Substitutions in a nanobody designed against a dinitrogenase iron-molybdenum cofactor biosynthesis domain-containing protein

The target was a dinitrogenase iron-molybdenum cofactor biosynthesis domain-containing protein from Campylobacterota.

Target sequence: MKLAFTTVDPAWESMMEARFGRTYYVLIFDEQSGQITIHDNREIVNQEHGAGPKMAKLMADLGVDVIITGNGPGENARAVLAQMNTVIYVGAGEMSVAEAYKAYQEGALEKF

Starting nanobody (VHH), numbered sequentially along the chain: EVQLVESGGGVVQPGGSLRLSCAASGFTISTNAMYWYRQAAGIERELIASINIYGRIHYADSVKGRFTISRDNSENTMYLQMNSLRAEDTGLYYCVKYSTRRIGPGTGTLTSHWGQGTLVTVSS

Co-folded model of the target and the binder:
């Protein structure tokens, strides 16, 4: 499984970002290889309009199987994500990435 | 170049207090998350405290209520106030900053910058 986390900092120990569309970094964890890659999303965050749909397109382009985030994506972002086979989990906005991954493994996160 | 220099370690009795400092150069602490780790002999390093760019703070359960992280943006310095110290708090304390090494458009791998560490010894 390849998982995307919406994060405040480029770190496994980072707190999650609650806002799907206004996320400074996307942390990509590949469970098979153990590899972590970081996508710097700060240009999207600085835009006045369309941050949610642009984040959704980024997730689509990254080809992840799972998205873990705080609040669910907004209506316009959902329209983009609905065309994907990616599973979205929510409610992680007060967790670190490490905590959110553990909660995901334990089945403790809510599906969006 | 990113540099982190810890100071303020020493020998104290149980119940005592120490204040650690992390002087940062090559980046601005107010626009970066900062982390405190400790490493006791024979044990993997432990994340004990962090502060993000929004000022949101997280503590490990082992130090919550006893340790306080803070920063002084005008001095580009982070602090760790350690109260009610216990023997198990003995170890080498590091401040850490994460960054990315670019491997493509907007994409990078995780890298880390560590200070040299400052030794805290809690013994009666």
């Amino acid at each position: 499984m390849k998982l995307a986390f919406t994060t405040v900092d480029p770190a496994w120990e980072s707190m999650m970002e609650a806002r799907f569309g206004r996320t400074y970094y996307v942390l990509i964890f590949d469970e098979q290889s153990g590899q972590i890659t970081i996508h710097d999303n700060r240009e999207i965050v600085n835009q006045e309009h369309g941050a949610g749909p642009k984040m959704a397109k980024l997730m689509a382009d990254l080809g992840v199987d799972v998205i873990i985030t705080g609040n669910g994506p907004g209506e316009n972002a959902r329209a983009v994500l609905a065309q994907m086979n990616t599973v979205i989990y929510v409610g992680a906005g007060e967790m670190s990435v490490a905590e959110a991954y553990k909660a995901y493994q334990e089945g403790a996160l809510e599906k969006f | 170049e990113v540099q982190l220099v810890e100071s303020g370690g020493g020998v104290v009795q149980p119940g005592g207090s120490l204040r650690l400092s992390c002087a940062a150069s090559g980046f601005t602490i107010s626009t970066n998350a900062m982390y405190w780790y400790r490493q006791a002999a024979g044990i993997e390093r432990e994340l004990i405290a962090s502060i993000n760019i929004y000022g949101r703070i997280h503590y490990a359960d082992s130090v919550k209520g006893r340790f306080t992280i803070s920063r002084d943006n005008s001095e580009n310095t982070m602090y760790l106030q350690m109260n009610s110290l216990r023997a198990e708090d003995t170890g080498l304390y590091y401040c850490v900053k994460y960054s990315t090494r670019r491997i493509g458009p907007g994409t990078g791998t995780l890298t880390s910058h560590w200070g040299q560490g400052t030794l805290v010894t809690v013994s009666s």

All structures and effects on binding were computational predictions, and none was measured.

In trial 1, the CDR2 substitutions N52V and Y54K were predicted to impair binding relative to the parent (the best design so far, here the starting nanobody). Both original residues lay against target Val8, and binder Tyr54 hydrogen-bonded to target Glu17 and Arg19. The variant could not be placed reliably, so its contacts were unknown, although a lysine near target Arg19 might be repelled.

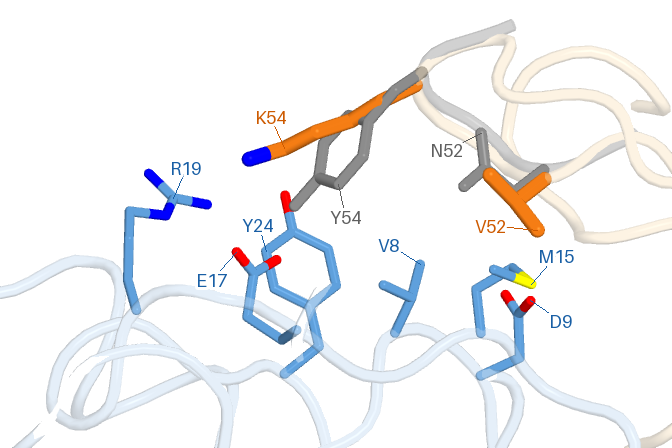
N52V and Y54K overlaid on the parent's pose near target Val8, Glu17 and Arg19, with old side chains in gray, new ones in orange and target residues in blue. Each close-up shows one of several predicted models, with close polar atoms joined by dashes; some don't hold up in repeat predictions, and the text doesn't count them.

Trial 2, L110W in CDR3, was predicted to destabilize the complex. Binder Leu110 had rested against target Ala11. No dependable binding geometry emerged with tryptophan, whose indole may have been too bulky for this site.

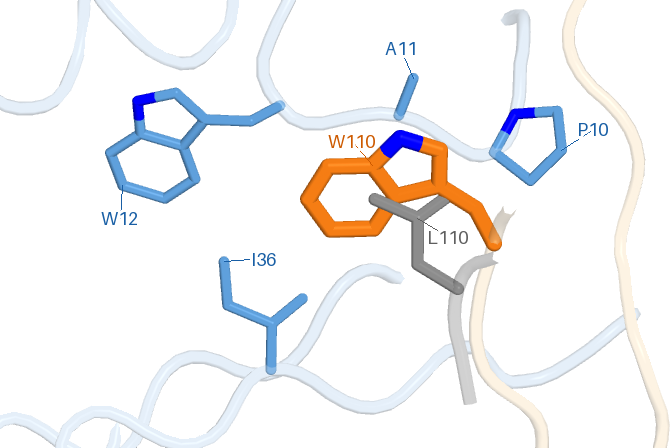
L110W beside target Pro10, Ala11, Trp12 and Ile36.

Trial 3 combined I53T with L110F and was predicted to diminish binding greatly. In the parent, Ile53 in CDR2 touched target Tyr24, and Leu110 touched target Ala11. Threonine offers less nonpolar surface and phenylalanine needs more room, but the variant's placement was too uncertain to confirm either explanation.

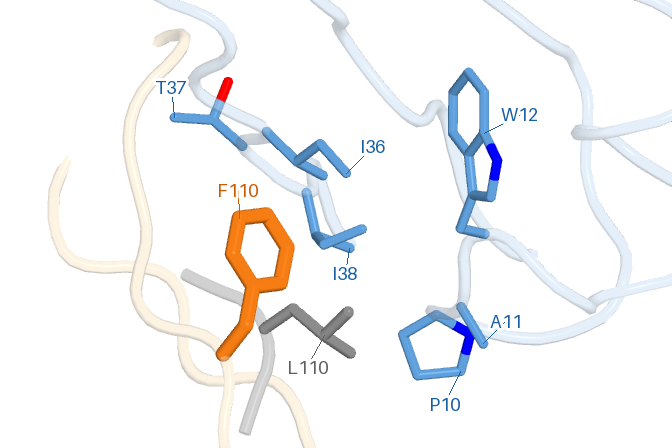
L110F overlaid on the parent's pose near target Pro10, Ala11, Ile36 and Ile38.

In trial 4, H58F and S99Y were predicted to impair binding. Binder His58 in CDR2 had contacted target Met15 and hydrogen-bonded to target Glu99, whereas binder Ser99 in CDR3 only grazed target Pro10. Phenylalanine cannot supply that hydrogen bond, which was one possible cause, but the variant gave no trustworthy structure.

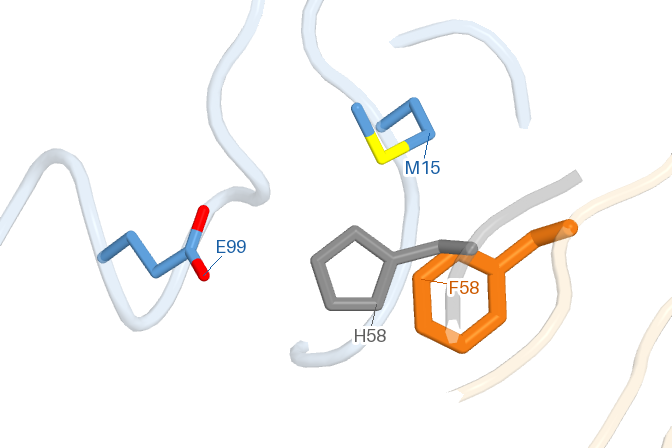
H58F with target Met15 and Glu99.

Trial 5, A33G in CDR1, was predicted to boost binding greatly, and this variant became the parent. Binder Ala33 had pressed against target Asp9, whereas Gly33 hydrogen-bonded to it through the backbone. Removing the methyl group probably let the carboxylate approach the main chain. Elsewhere, binder Ile53 gained contact with target Val8, while binder His58 lost its contacts with target Met15 and Glu99.

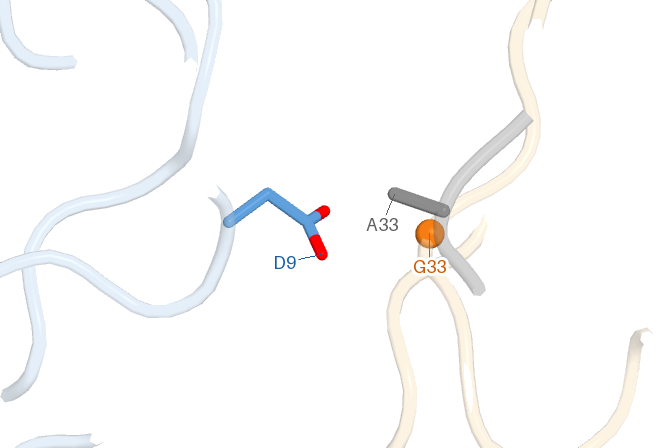
A33G next to target Asp9.

In trial 6, G33K with Y98F was predicted to destabilize the complex severely. The parent's Gly33 bonded to target Asp9, and its Tyr98 in CDR3 lay against target Pro10 and Ala11 while hydrogen-bonding to Glu13. The variant had no reliable placement. Lysine may have crowded target Asp9 despite its complementary charge, and loss of the tyrosine hydroxyl could also have contributed.

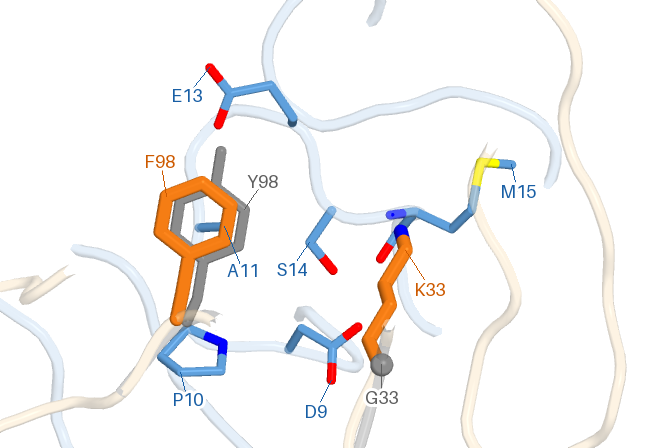
G33K and Y98F overlaid on the parent's pose near target Asp9, Pro10, Ala11 and Glu13.

Trial 7 paired S99Y with G108Y in CDR3 and was predicted to impair binding markedly. Binder Ser99 had only brushed target Pro10, but binder Gly108 shared a main-chain hydrogen bond with Ile38 in a target strand. A large ring at either position might have distorted the loop and upset this pairing, though the new contacts could not be established.

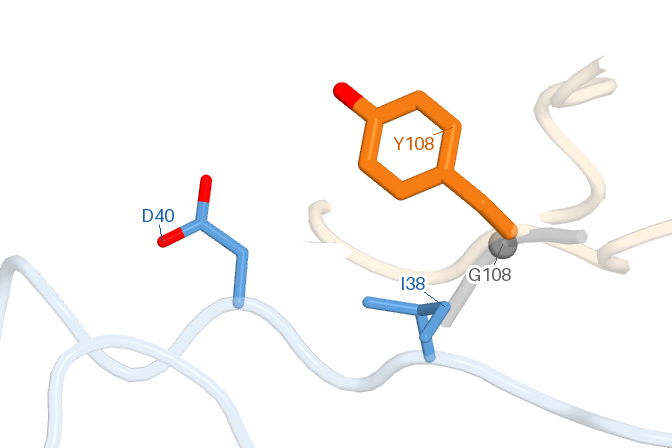
G108Y with target Ile38 and Asp40.

In trial 8, I53Y and L110F were predicted to diminish binding sharply. Binder Tyr53 kept the isoleucine's contacts with target Val8 and Tyr24 and added a hydrogen bond to Arg19. Binder Phe110 reached beyond target Ala11 to Pro10, Ile36 and Ile38. However, binder Gly33 lost its bond to target Asp9, and binder Tyr35 and Tyr54 lost packing against target Glu13 and Val8, respectively. The larger residues may have gained their contacts by displacing more useful ones.

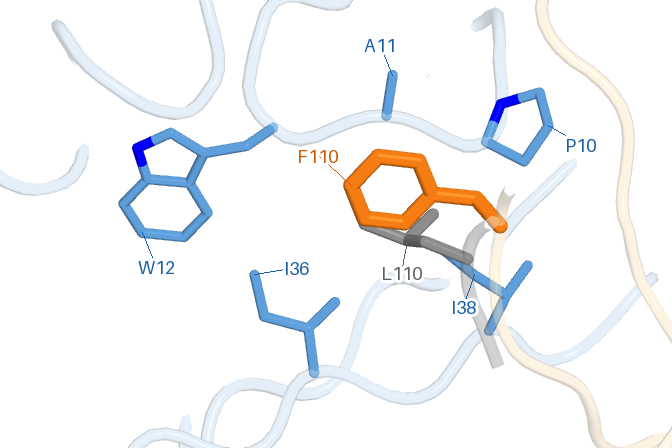
L110F among target Pro10, Ala11, Trp12, Ile36 and Ile38.

Trial 9, Y35W with T109I, was predicted to destabilize the complex substantially. Binder Tyr35 in CDR1 had hydrogen-bonded to target Asp9 and lain against Glu13. Tryptophan instead touched target Asp9 and Ala11 without that bond. Binder residue 109 stayed peripheral, and binder Thr100 lost contact with target Pro10. The missing hydroxyl was a plausible cause, although it was not isolated.

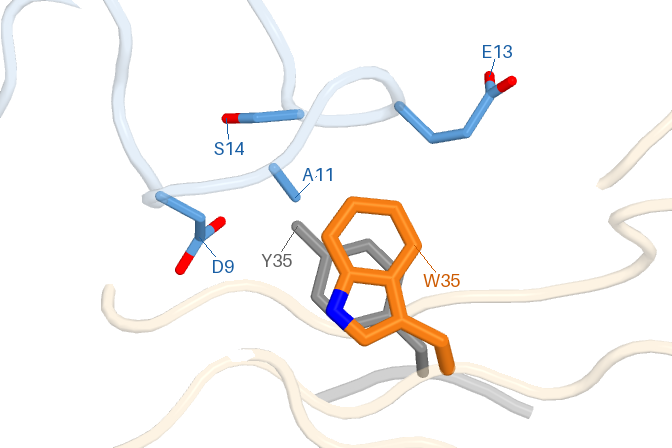
Y35W near target Asp9, Ala11, Glu13 and Ser14.

In trial 10, Y54V alone was predicted to diminish binding. Valine retained contact with target Val8 and reached Tyr24, but could not replace the tyrosine's hydrogen bonds to target Glu17 and Arg19. Backbone bonds from binder Gly33 to target Asp9 and from binder Gly106 to target His39 also disappeared. This partly charged patch appeared to suit a long aromatic side chain with a polar tip.

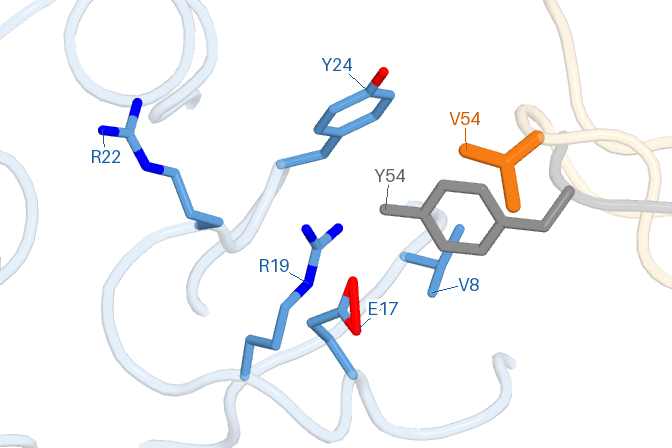
Y54V with target Val8, Glu17, Arg19 and Tyr24.

Trial 11 introduced G106N and L110M, which together were predicted to improve binding and were carried forward. Like the glycine, binder Asn106 used its backbone to hydrogen-bond with target His39 and Asp40. Binder Met110 touched target Ala11 just as leucine had. The contacts therefore did not explain the gain.

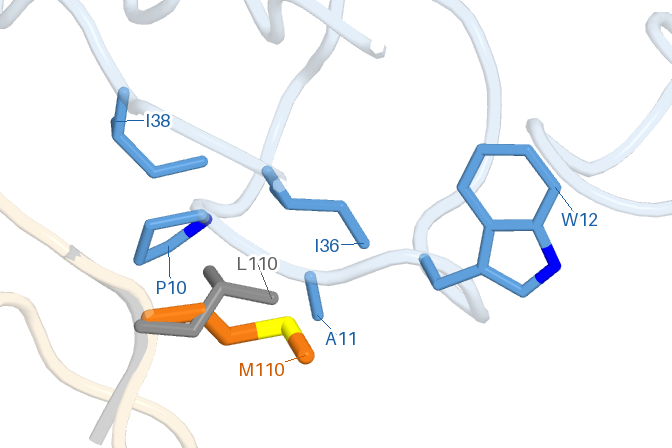
L110M beside target Pro10, Ala11, Ile36 and Ile38.

In trial 12, S99G was predicted to leave binding essentially unchanged, and the parent was retained. Serine and glycine both made only marginal contact with target Pro10, suggesting that the serine side chain contributed little.

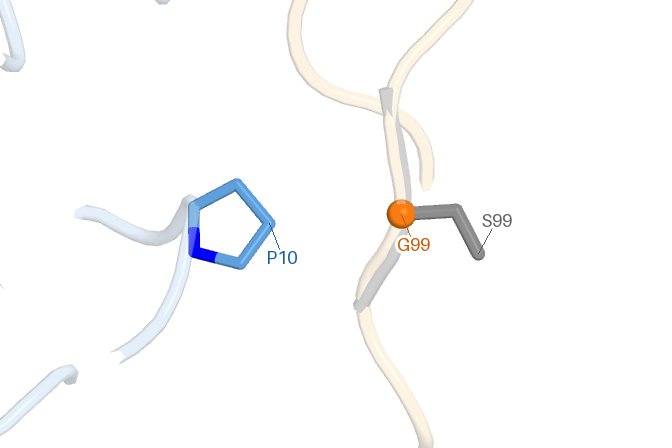
S99G near target Pro10.

Trial 13, Y98W with G108N, had no appreciable predicted effect on binding and was not adopted. Binder Trp98 kept contact with target Ala11 but not Pro10. Binder Asn108 preserved the main-chain bond to target Ile38 and added packing and a side-chain hydrogen bond to its backbone. Binder framework residue Tyr37 gained a bond to target Glu13, while binder Asn106 lost its bond to target Asp40. These gains and losses may have offset each other.

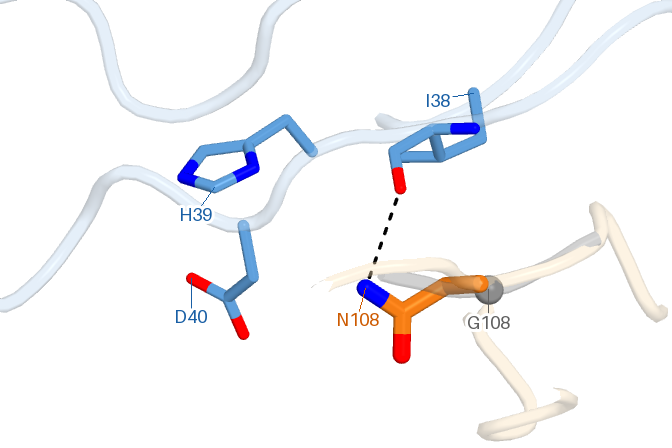
G108N alongside target Ile38, His39 and Asp40.

In trial 14, S99G and M110L were predicted to leave the complex about as stable as before, so the parent stood. Binder residue 99 remained at the edge of target Pro10, and Leu110 contacted target Pro10, Ile36 and Ile38 in place of Ala11. Because S99G alone had been neutral, leucine and methionine seemed interchangeable here. This pointed indirectly to Asn106 as the source of the gain in trial 11.

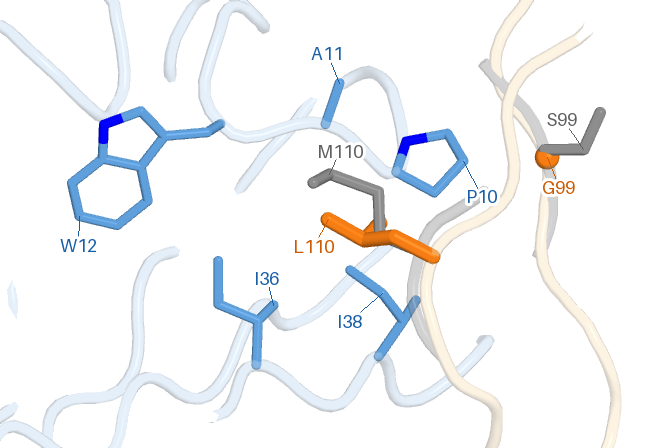
M110L and S99G with target Pro10, Ala11, Ile36 and Ile38.

Trial 15 combined S99P and N106S and was predicted to impair binding severely. The parent's Ser99 scarcely met target Pro10, while its Asn106 backbone bonded to target His39 and Asp40. The variant's position on the target was uncertain. Proline restricts the backbone and might have reshaped CDR3, but an effect of Ser106 could not be excluded.

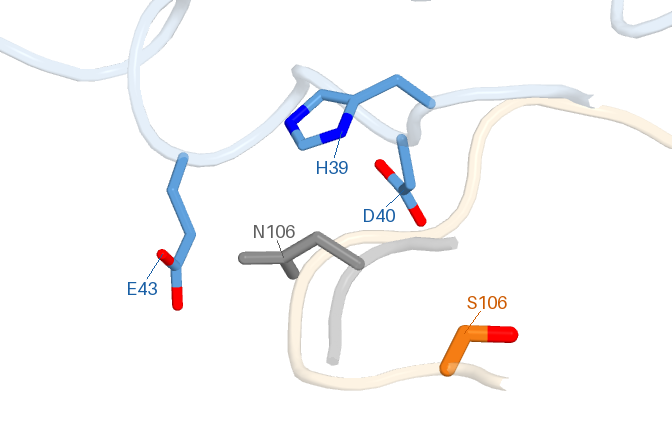
N106S overlaid on the parent's pose near target His39, Asp40 and Glu43.

In trial 16, Y54S with G108N was predicted to destabilize the complex. Binder Tyr54 had touched target Val8 and hydrogen-bonded to Glu17, whereas serine made no persistent contact, and neighboring Ile53 also lost target Val8. As in trial 13, binder Asn108 engaged target Ile38 while the bond from binder Asn106 to target Asp40 was lost. Given that neutral trial and the result for Y54V, removal of the tyrosine was the likelier cause.

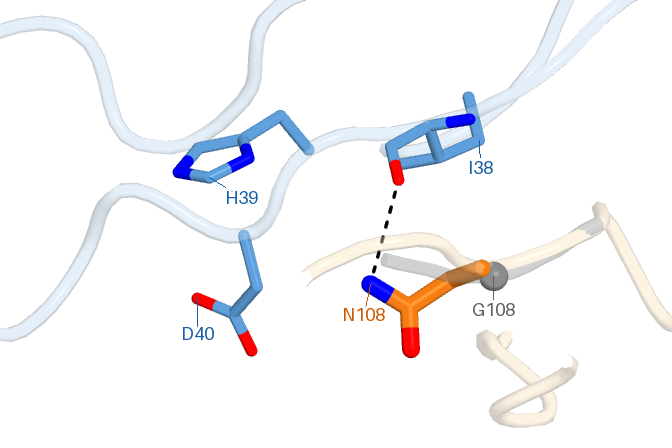
G108N with target Ile38, His39 and Asp40.

Trial 17, G33S with T109H, was predicted to diminish binding greatly. Binder Ser33 hydrogen-bonded to target Asp9 through its side chain, replacing the glycine's backbone bond. Binder His109, like threonine, only skimmed the target around Ile36 and Ile38. The result fitted a preference for glycine at position 33, although His109 may have shared responsibility.

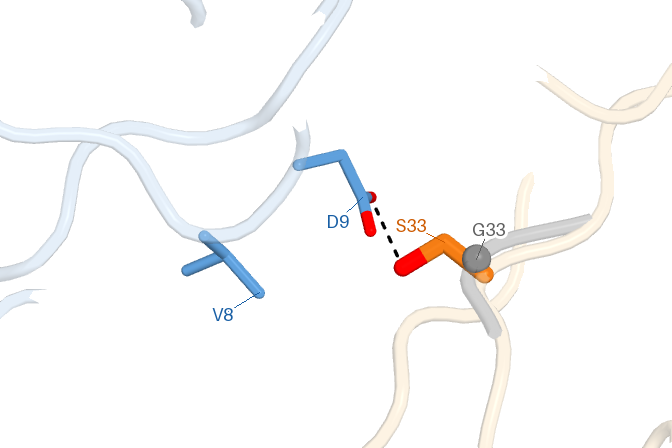
G33S beside target Val8 and Asp9.

In trial 18, I57T and H58R in CDR2 were predicted to stabilize the complex, and both entered the parent. Binder Arg58 kept the histidine's contact with target Met15, hydrogen-bonded to the backbone of target Glu94 and formed a salt bridge with Glu99 in a target helix. Binder Thr57 lightly touched target Met15, where isoleucine had made no lasting contact. Binder Tyr35 and Asn52 also gained packing against target Asp9 and Met15, respectively. Arginine's reach and positive charge plausibly suited this acidic patch, but neither substitution was tested alone.

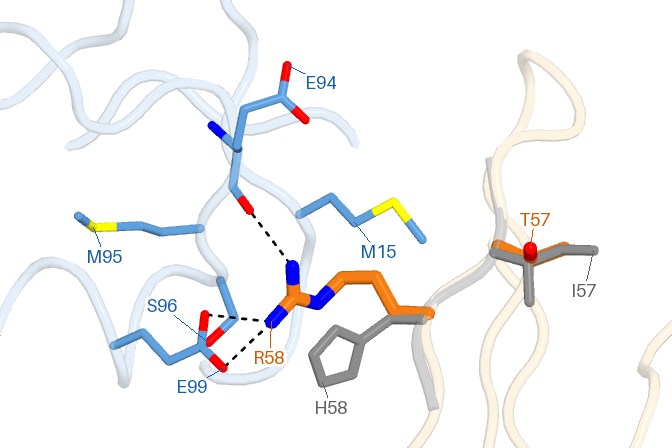
I57T and H58R near target Met15, Glu94 and Glu99.

Trial 19, T100I in CDR3, was predicted to make little difference to binding and was not kept. Isoleucine retained the threonine's contacts with target Pro10 and Ile38 and added Tyr25 and Asp40. Binder Arg102 gained a salt bridge with target Asp40 but also approached target Arg42, whose like charge may have cancelled the benefit.

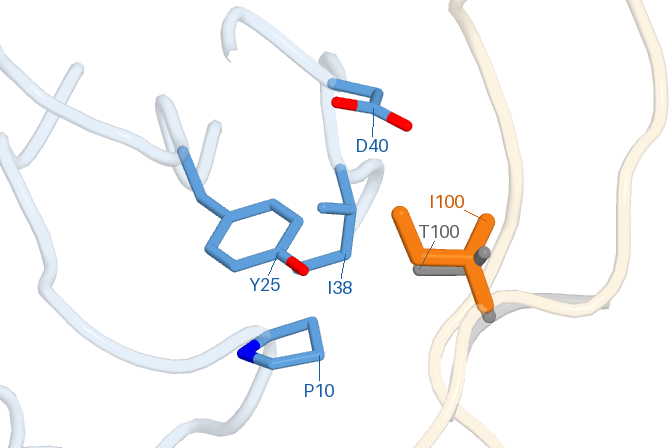
T100I among target Pro10, Tyr25, Ile38 and Asp40.

The best design overall was that of trial 18, carrying A33G, I57T, H58R, G106N and L110M. Together these substitutions were predicted to improve binding greatly over the starting nanobody, and the interface was modelled with confidence.

Final sequence: EVQLVESGGGVVQPGGSLRLSCAASGFTISTNGMYWYRQAAGIERELIASINIYGRTRYADSVKGRFTISRDNSENTMYLQMNSLRAEDTGLYYCVKYSTRRIGPNTGTMTSHWGQGTLVTVSS

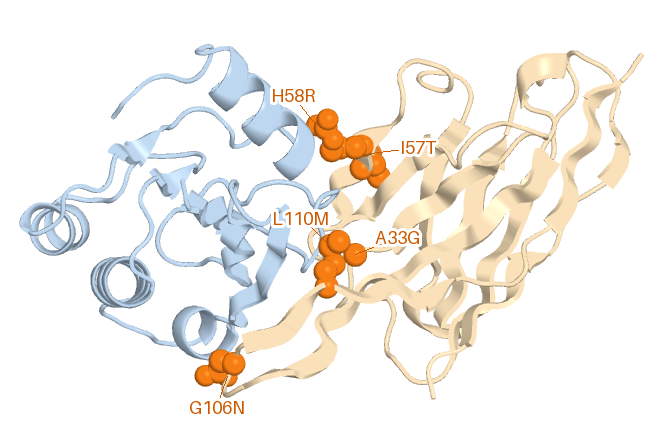
The whole final complex, with the target in pale blue, the binder in pale orange and side chains that differ from the start as orange spheres.

Taken together, the predictions favored a binder that fitted closely around the target loop containing Val8, Asp9 and Ala11. Target Asp9 was best served by glycine at binder position 33, which offered its backbone, and by the hydroxyl of binder Tyr35. In CDR2, they favored Ile53 against target Val8 and Tyr24, Tyr54 spanning target Val8 and Glu17, and the long, positive Arg58, accompanied by Thr57, facing target Glu94 and Glu99. In CDR3, they favored backbone bonding from Asn106 and Gly108 to the target strand from Ile38 to Asp40, with Tyr98 and a methionine or leucine at position 110 covering the nonpolar surface around target Pro10 and Ala11.

The predictions disfavored a side chain at binder position 33, replacement of Tyr54 and aromatic residues at 110. Tryptophan at 35, tyrosine or proline at 99, tyrosine at 108 and replacements at 53 or 109 also accompanied losses, though only in paired substitutions. Added contacts did not by themselves improve predicted binding, particularly when existing hydrogen bonds to target Asp9 were lost.